Student: The target is an HPr domain-containing protein from Cytobacillus: MNRKIISSSLKFEKSLNIKKMIAIYQTAYKYDGTIYFLYQHNVVIPSHLSKLVTFLMMVRPKDELKVIVEGTEPEEILIQIKTLCTNDVHFTAEPKSLLLNRSVHV

The starting design is a 72-residue minibinder: MKEEEEISEESFLTFLSEFLGELAQNMVALAGKGSKKLYKRFKKKEKKLKKEILKDPELRKYFKKKFKEFLQ

In silico complex, binder last:
Amino acid sequence: MNRKIISSSLKFEKSLNIKKMIAIYQTAYKYDGTIYFLYQHNVVIPSHLSKLVTFLMMVRPKDELKVIVEGTEPEEILIQIKTLCTNDVHFTAEPKSLLLNRSVHV
Amino acid sequence: MKEEEEISEESFLTFLSEFLGELAQNMVALAGKGSKKLYKRFKKKEKKLKKEILKDPELRKYFKKKFKEFLQ
């Protein structure tokens, strides 16, 4: 069985900036599976940048948001998303370089 | 001076305005008809987000490319 469903909580110490929001979108868009973001009874699937940005703008600092992942290697995508939320993001106009953490096991 | 594959600055600013309007419409859809305070607070965050996009060359390139894809 290669497809799993897992969940984790994310907590932002500060409001996310647009670069982090775009990085999260690109990470989720490239994932071969489904990602759900849940906050205060609202759910979004990041199929559209504007909807994800709106959702993330509504999350207050220090509140928790839940991420549910269904797909292959869901633990790895969760680590990538957590890293984007906690670290400065190296942003590029082309998304190919954002997800190269696969060479190092986290 | 002209970028053959880039949209004009005027078109970029128009589409960016539409994207930001979409964010506000999405907020109303998610939160329902909330208070005017919630909407005004969201619009302030939108202004900061717009400034952030306009100040950063990489963000401008990203959104120009994204908007161009909409035009086909």

How does it sit?

Tutor: All structures and binding effects here come from computation, not measurement. The binder's first helix lies along target residues Leu49 to Met58, with binder Asn26 hydrogen-bonding to target Ser50 and Thr54. Its second helix covers target Ile18 and Met57, and its third reaches target Ile22, Leu49 and Phe91. Each step makes substitutions in the parent, the best binder so far.

Student: Do Phe19Leu, Asp56Trp and Tyr62Ser compromise recognition?

Tutor: Yes, predicted recognition suffers badly, and no reliable pose emerges. In the parent, Phe19 and Tyr62 both touch target Leu49, while Asp56 forms a salt bridge with target Lys19. Losing the rings and the charge plausibly weakens several regions together.

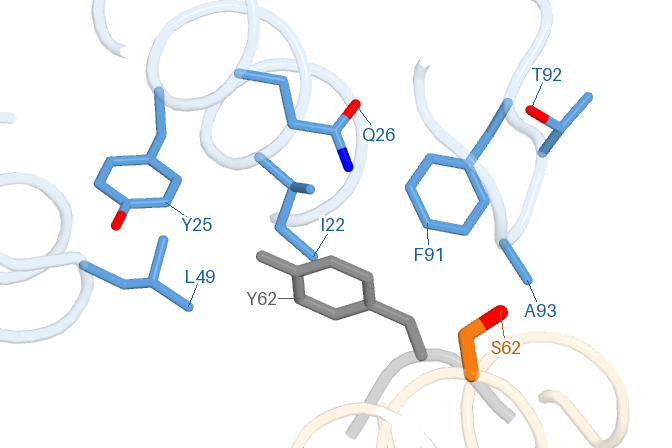
Tyr62Ser is overlaid on the parent's pose near target Ile22, Leu49 and Phe91, with the old side chain gray, the new orange and target residues blue. These views use one predicted model apiece and draw its polar contacts as dashes; the text counts only contacts that most of the models share.

Student: Is binding enhanced by Phe19Ile with Leu23Met?

Tutor: No, predicted binding is greatly diminished. These first-helix positions originally cover target Leu49, Ser50 and Val53. The variant cannot be placed confidently, suggesting that shape matters as well as hydrophobicity.

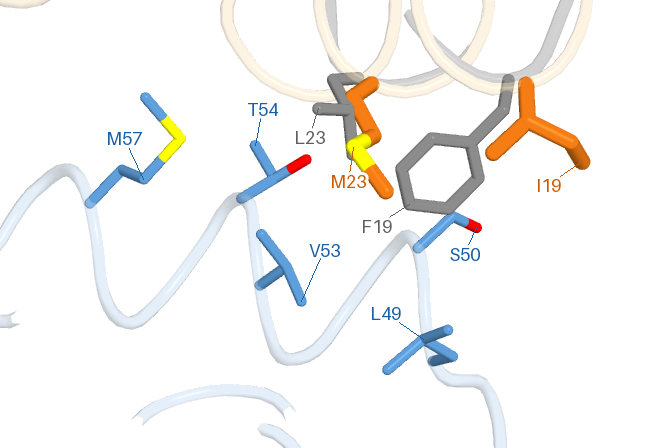
Leu23Met and Phe19Ile appear with target Leu49, Ser50 and Val53.

Student: Do Phe42Trp, Glu58Gln and Leu59Ala make a better binder?

Tutor: No, a far poorer one is predicted, with no dependable pose. The parent's Phe42 rests against target Thr54, Met57 and Met58, and its Glu58 and Leu59 meet target Phe91. Tryptophan might crowd its site while alanine leaves a gap.

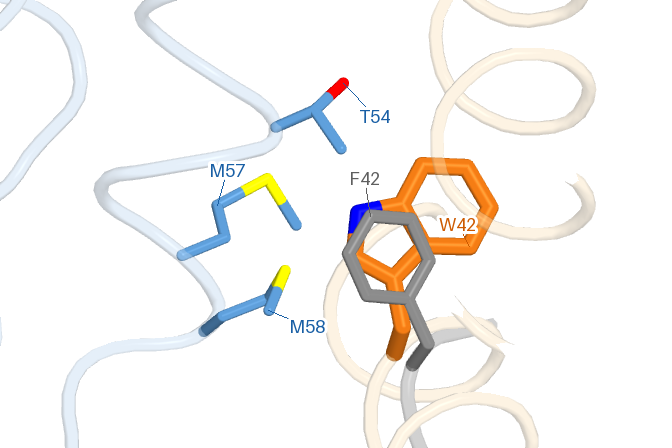
Phe42Trp appears with target Thr54, Met57 and Met58.

Student: Which binds more strongly, Lys2Ser with Leu30Met or the parent?

Tutor: The variant is predicted to be stronger and becomes the parent. Binder position 2 makes no lasting contact either way. In the first helix, Met30 keeps leucine's contacts with target Asn42, Phe55 and Met58, adds Lys51 and Thr54, and makes a backbone hydrogen bond to Asn42. Its flexible chain may fit better, though neither substitution is tested alone.

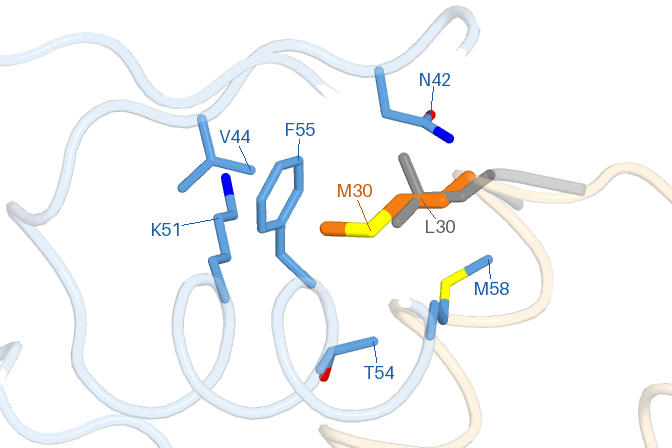
Leu30Met appears with target Asn42, Lys51, Thr54, Phe55 and Met58.

Student: With Glu52Thr and Phe63Leu, would the binder hold on more firmly?

Tutor: No, less firmly, according to the prediction. Binder Glu52 touches target Ile18, and binder Phe63 touches target Ile22 and Leu49. Neither replacement keeps steady contact, probably because both have less reach.

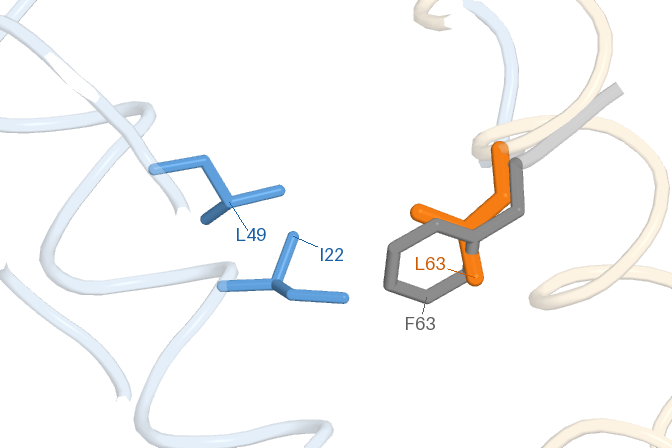
Phe63Leu appears with target Ile22 and Leu49.

Student: Do Phe63Tyr and Lys66Leu compromise recognition?

Tutor: Yes, computed recognition falls sharply. Yet tyrosine retains the packing against target Ile22 and Leu49, and binder position 66 only grazes the target before and after. Elsewhere, a hydrogen bond to target Asn42 disappears and one to Ser50 appears. The contacts don't explain so large a drop.

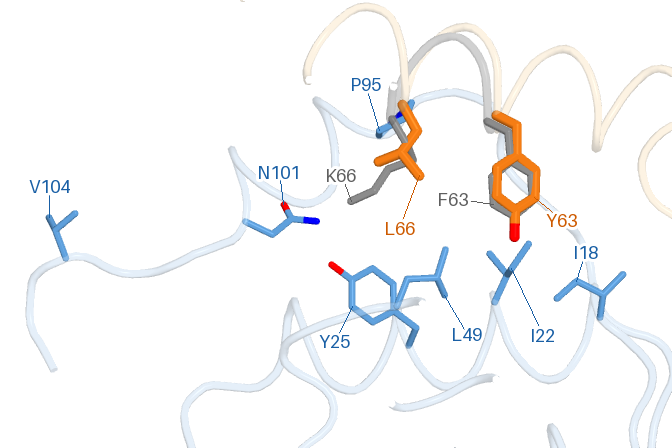
Phe63Tyr and Lys66Leu appear with target Ile22, Tyr25 and Leu49.

Student: Is binding enhanced by Gly34Pro, Leu49Ala and Lys65Met?

Tutor: Yes, predicted binding is enhanced, and all three carry forward. Binder Met65 lies against target Ala93 and Glu94, where lysine only brushes Glu94. Binder Ala49 keeps target Ile18 but gives up Met57, which binder Leu23 now reaches. Binder Pro34, like the glycine, has no steady contact but may stiffen its loop. Their contributions cannot be separated.

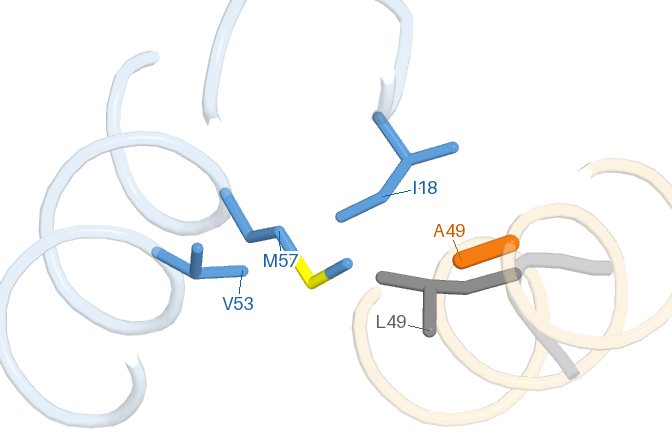
Leu49Ala appears with target Ile18, Val53 and Met57.

Student: Is the version with Leu23Trp and Met30Glu a better binder?

Tutor: No, it is predicted to be much poorer. Tryptophan loses leucine's packing against target Ser50, Val53 and Met57, touching only Thr54. Glutamate loses methionine's contacts, and binder Asn26 loses its hydrogen bonds. Bulk and charge seem to displace the first helix.

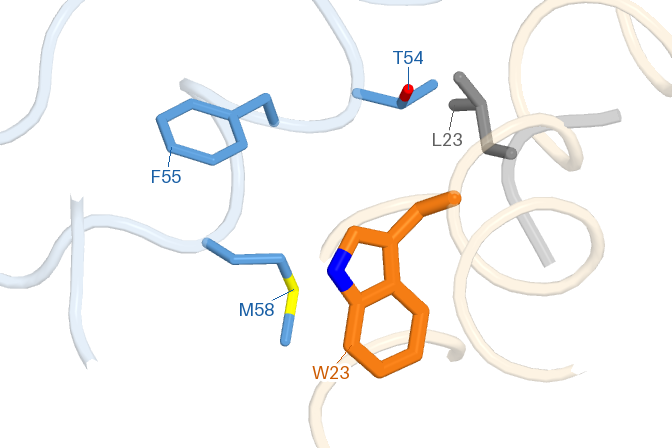
Leu23Trp appears near target Thr54, Phe55 and Met58, with the parent overlaid on the variant's pose.

Student: How do Lys45Pro, Asp56Pro and Phe63Gly together rank against the parent?

Tutor: The parent is predicted to bind far more strongly, and the variant's placement is uncertain. The substitutions remove side chains that hydrogen-bond to the target's Met57 backbone, pair with its Lys19 and cover its Ile22. Proline and glycine may also destabilize the second and third helices.

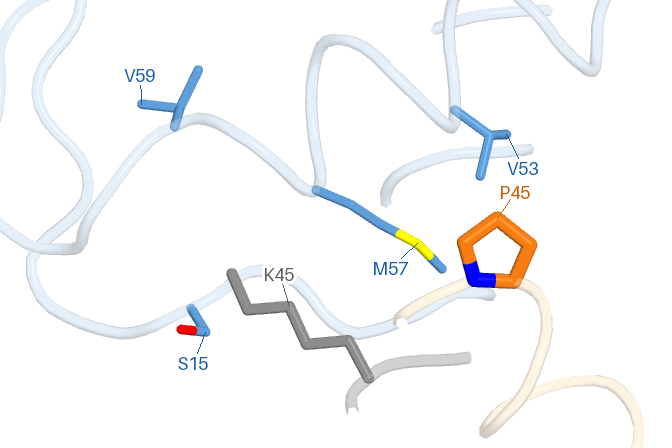
Lys45Pro is overlaid on the parent's pose near target Val53 and Met57.

Student: Would Leu23Phe, Lys45Ile and Glu58Tyr give a firmer hold?

Tutor: No, a far weaker hold is expected, without a reliable pose. Phenylalanine may be too large for leucine's place beside target Val53. Isoleucine cannot reproduce lysine's hydrogen bond to target Met57, and tyrosine may disrupt glutamate's to the target's Ala93 backbone.

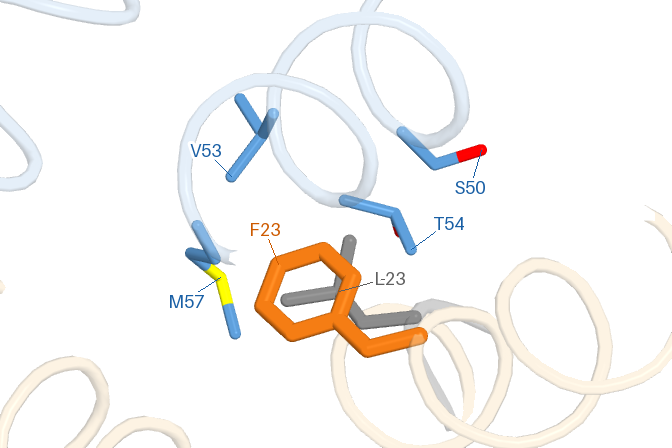
Leu23Phe appears with target Ser50, Val53, Thr54 and Met57.

Student: Do Met27His and Phe42His compromise recognition?

Tutor: Yes, modelled recognition declines. Binder position 27 still touches target Met58, but position 42 keeps only target Met57, losing Thr54 and Met58. A smaller, more polar ring probably suits this methionine-rich surface less well.

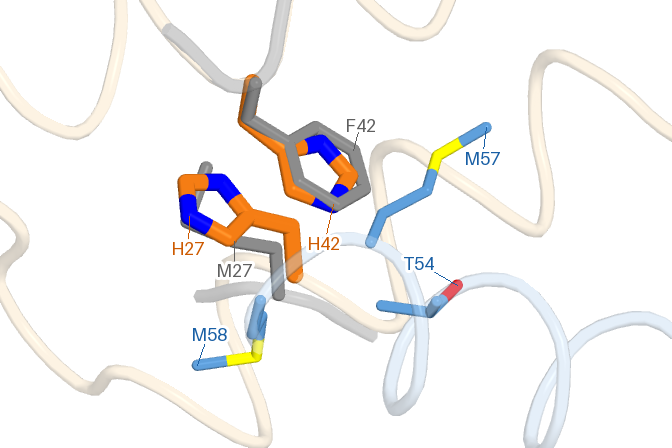
Phe42His and Met27His appear with target Thr54, Met57 and Met58.

Student: Is binding enhanced by Phe19Met, Phe42Glu and Met65Tyr?

Tutor: No, computed binding drops steeply, leaving no trustworthy pose. The parent's phenylalanines cover target Leu49 and Met57, and its Met65 meets target Ala93 and Glu94. Placing a charge against the target's methionines is one plausible cost.

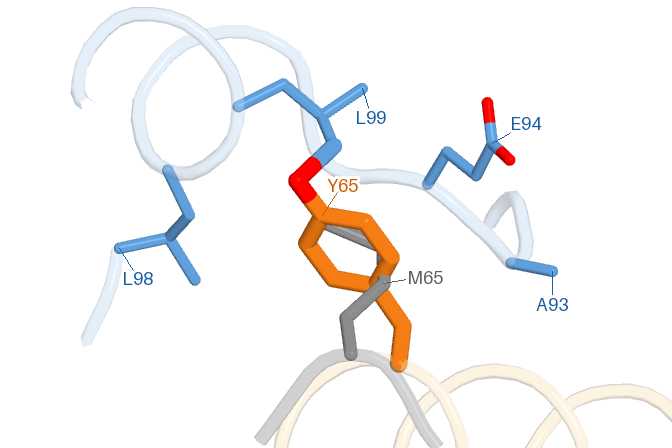
Met65Tyr appears with target Ala93 and Glu94.

Student: Do Asp56Glu, Leu59Tyr and Lys61Arg make a better binder?

Tutor: No, a much poorer one is predicted. Although their charges are preserved, binder positions 56 and 61 lose their salt bridges to target Lys19 and Glu94. Position 59 trades target Phe91 for Ile22, and binder Met65 loses its packing. The larger side chains may shift the third helix.

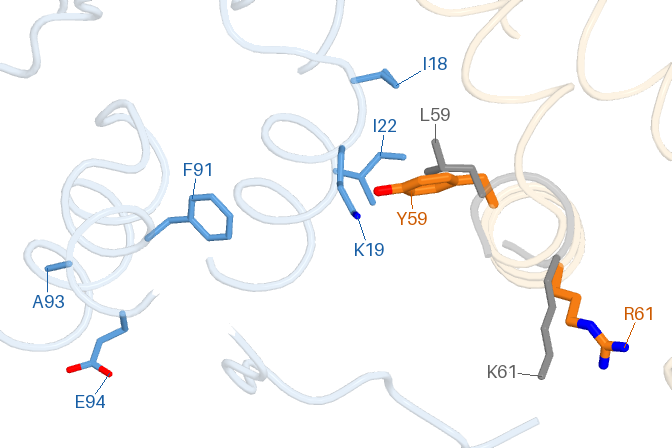
Leu59Tyr and Lys61Arg appear with target Lys19, Ile22, Phe91 and Glu94.

Student: Which binds more strongly, the parent or a variant with Ala49Trp, Asp56Arg and Glu58Met?

Tutor: The parent, by a wide predicted margin. The variant has no convincing pose. Tryptophan may overfill alanine's space beside target Ile18, arginine could repel aspartate's partner, target Lys19, and methionine lacks glutamate's hydrogen-bonding group.

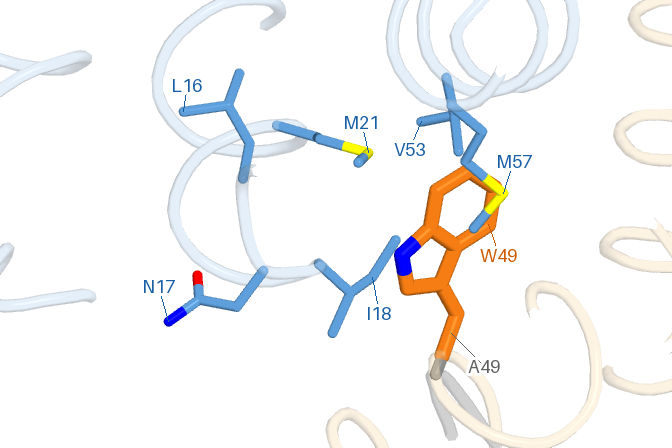
Ala49Trp is overlaid on the parent's pose near target Ile18, Val53 and Met57.

Student: Would Glu4Val, Met30Arg and Asp56Ser tighten the hold?

Tutor: No, the modelled hold is far looser and the placement unreliable. The parent's Glu4 has no steady contact. Arginine brings charge to methionine's site beside target Lys51 and Phe55, while serine cannot keep the salt bridge to target Lys19. Either could hurt.

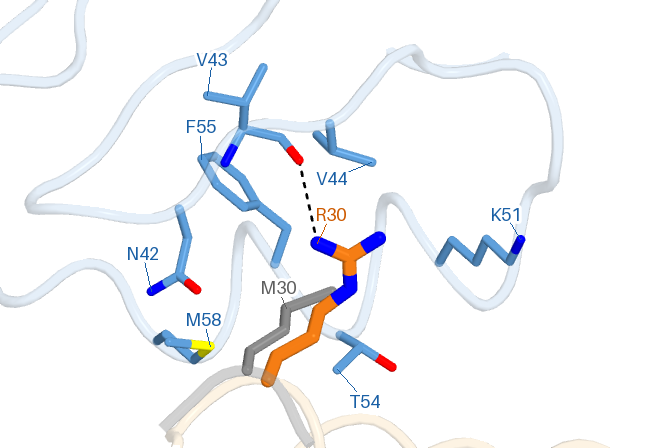
Met30Arg appears with target Asn42, Lys51 and Phe55.

Student: Do Glu22Arg and Lys45Pro compromise recognition?

Tutor: Yes, predicted recognition is severely compromised. The parent's Glu22 hydrogen-bonds to target Ser50, and its Lys45 to the target's Met57 backbone. Both replacements make only glancing contact, and proline may also distort the second helix.

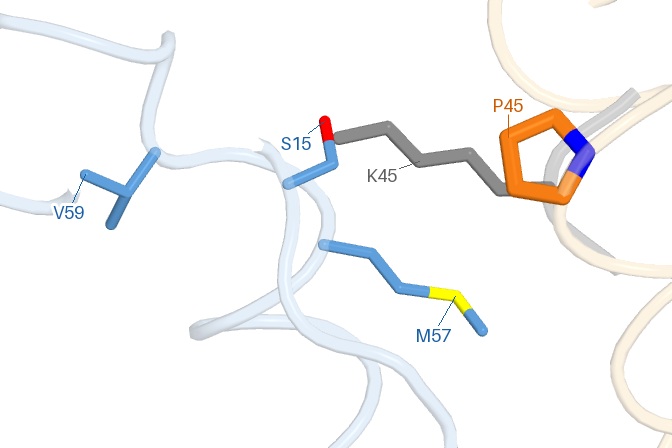
Lys45Pro appears with target Ser15, Met57 and Val59.

Student: Which design comes out best?

Tutor: The predictions favor the one carrying Lys2Ser, Leu30Met, Gly34Pro, Leu49Ala and Lys65Met: MSEEEEISEESFLTFLSEFLGELAQNMVAMAGKPSKKLYKRFKKKEKKAKKEILKDPELRKYFKMKFKEFLQ

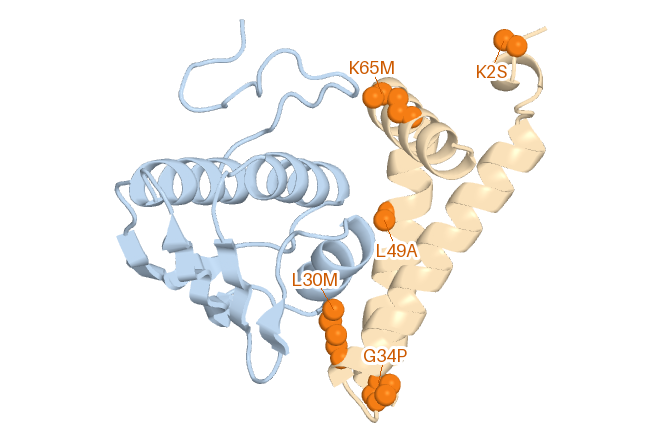
The final complex shows the target in pale blue and the binder in pale orange, with substituted side chains as orange spheres.

Student: What does this target want from a binder?

Tutor: The predictions favor closely fitted hydrophobic side chains: binder Phe19, Tyr62 and Phe63 around target Leu49, and binder Leu23, Met30 and Phe42 along target Val53 to Met58. They also accommodate a small residue at binder position 49 and methionine at 65. Among polar contacts, they favor keeping hydrogen bonds from binder Glu22, Asn26, Lys45 and Glu58, and salt bridges from binder Asp56 and Lys61.

They disfavor charge at binder positions 30 and 42, large rings at 23 and 49, smaller replacements for the interface aromatics, and proline or glycine within helices. Because every step combines substitutions, these preferences for individual positions remain inferences.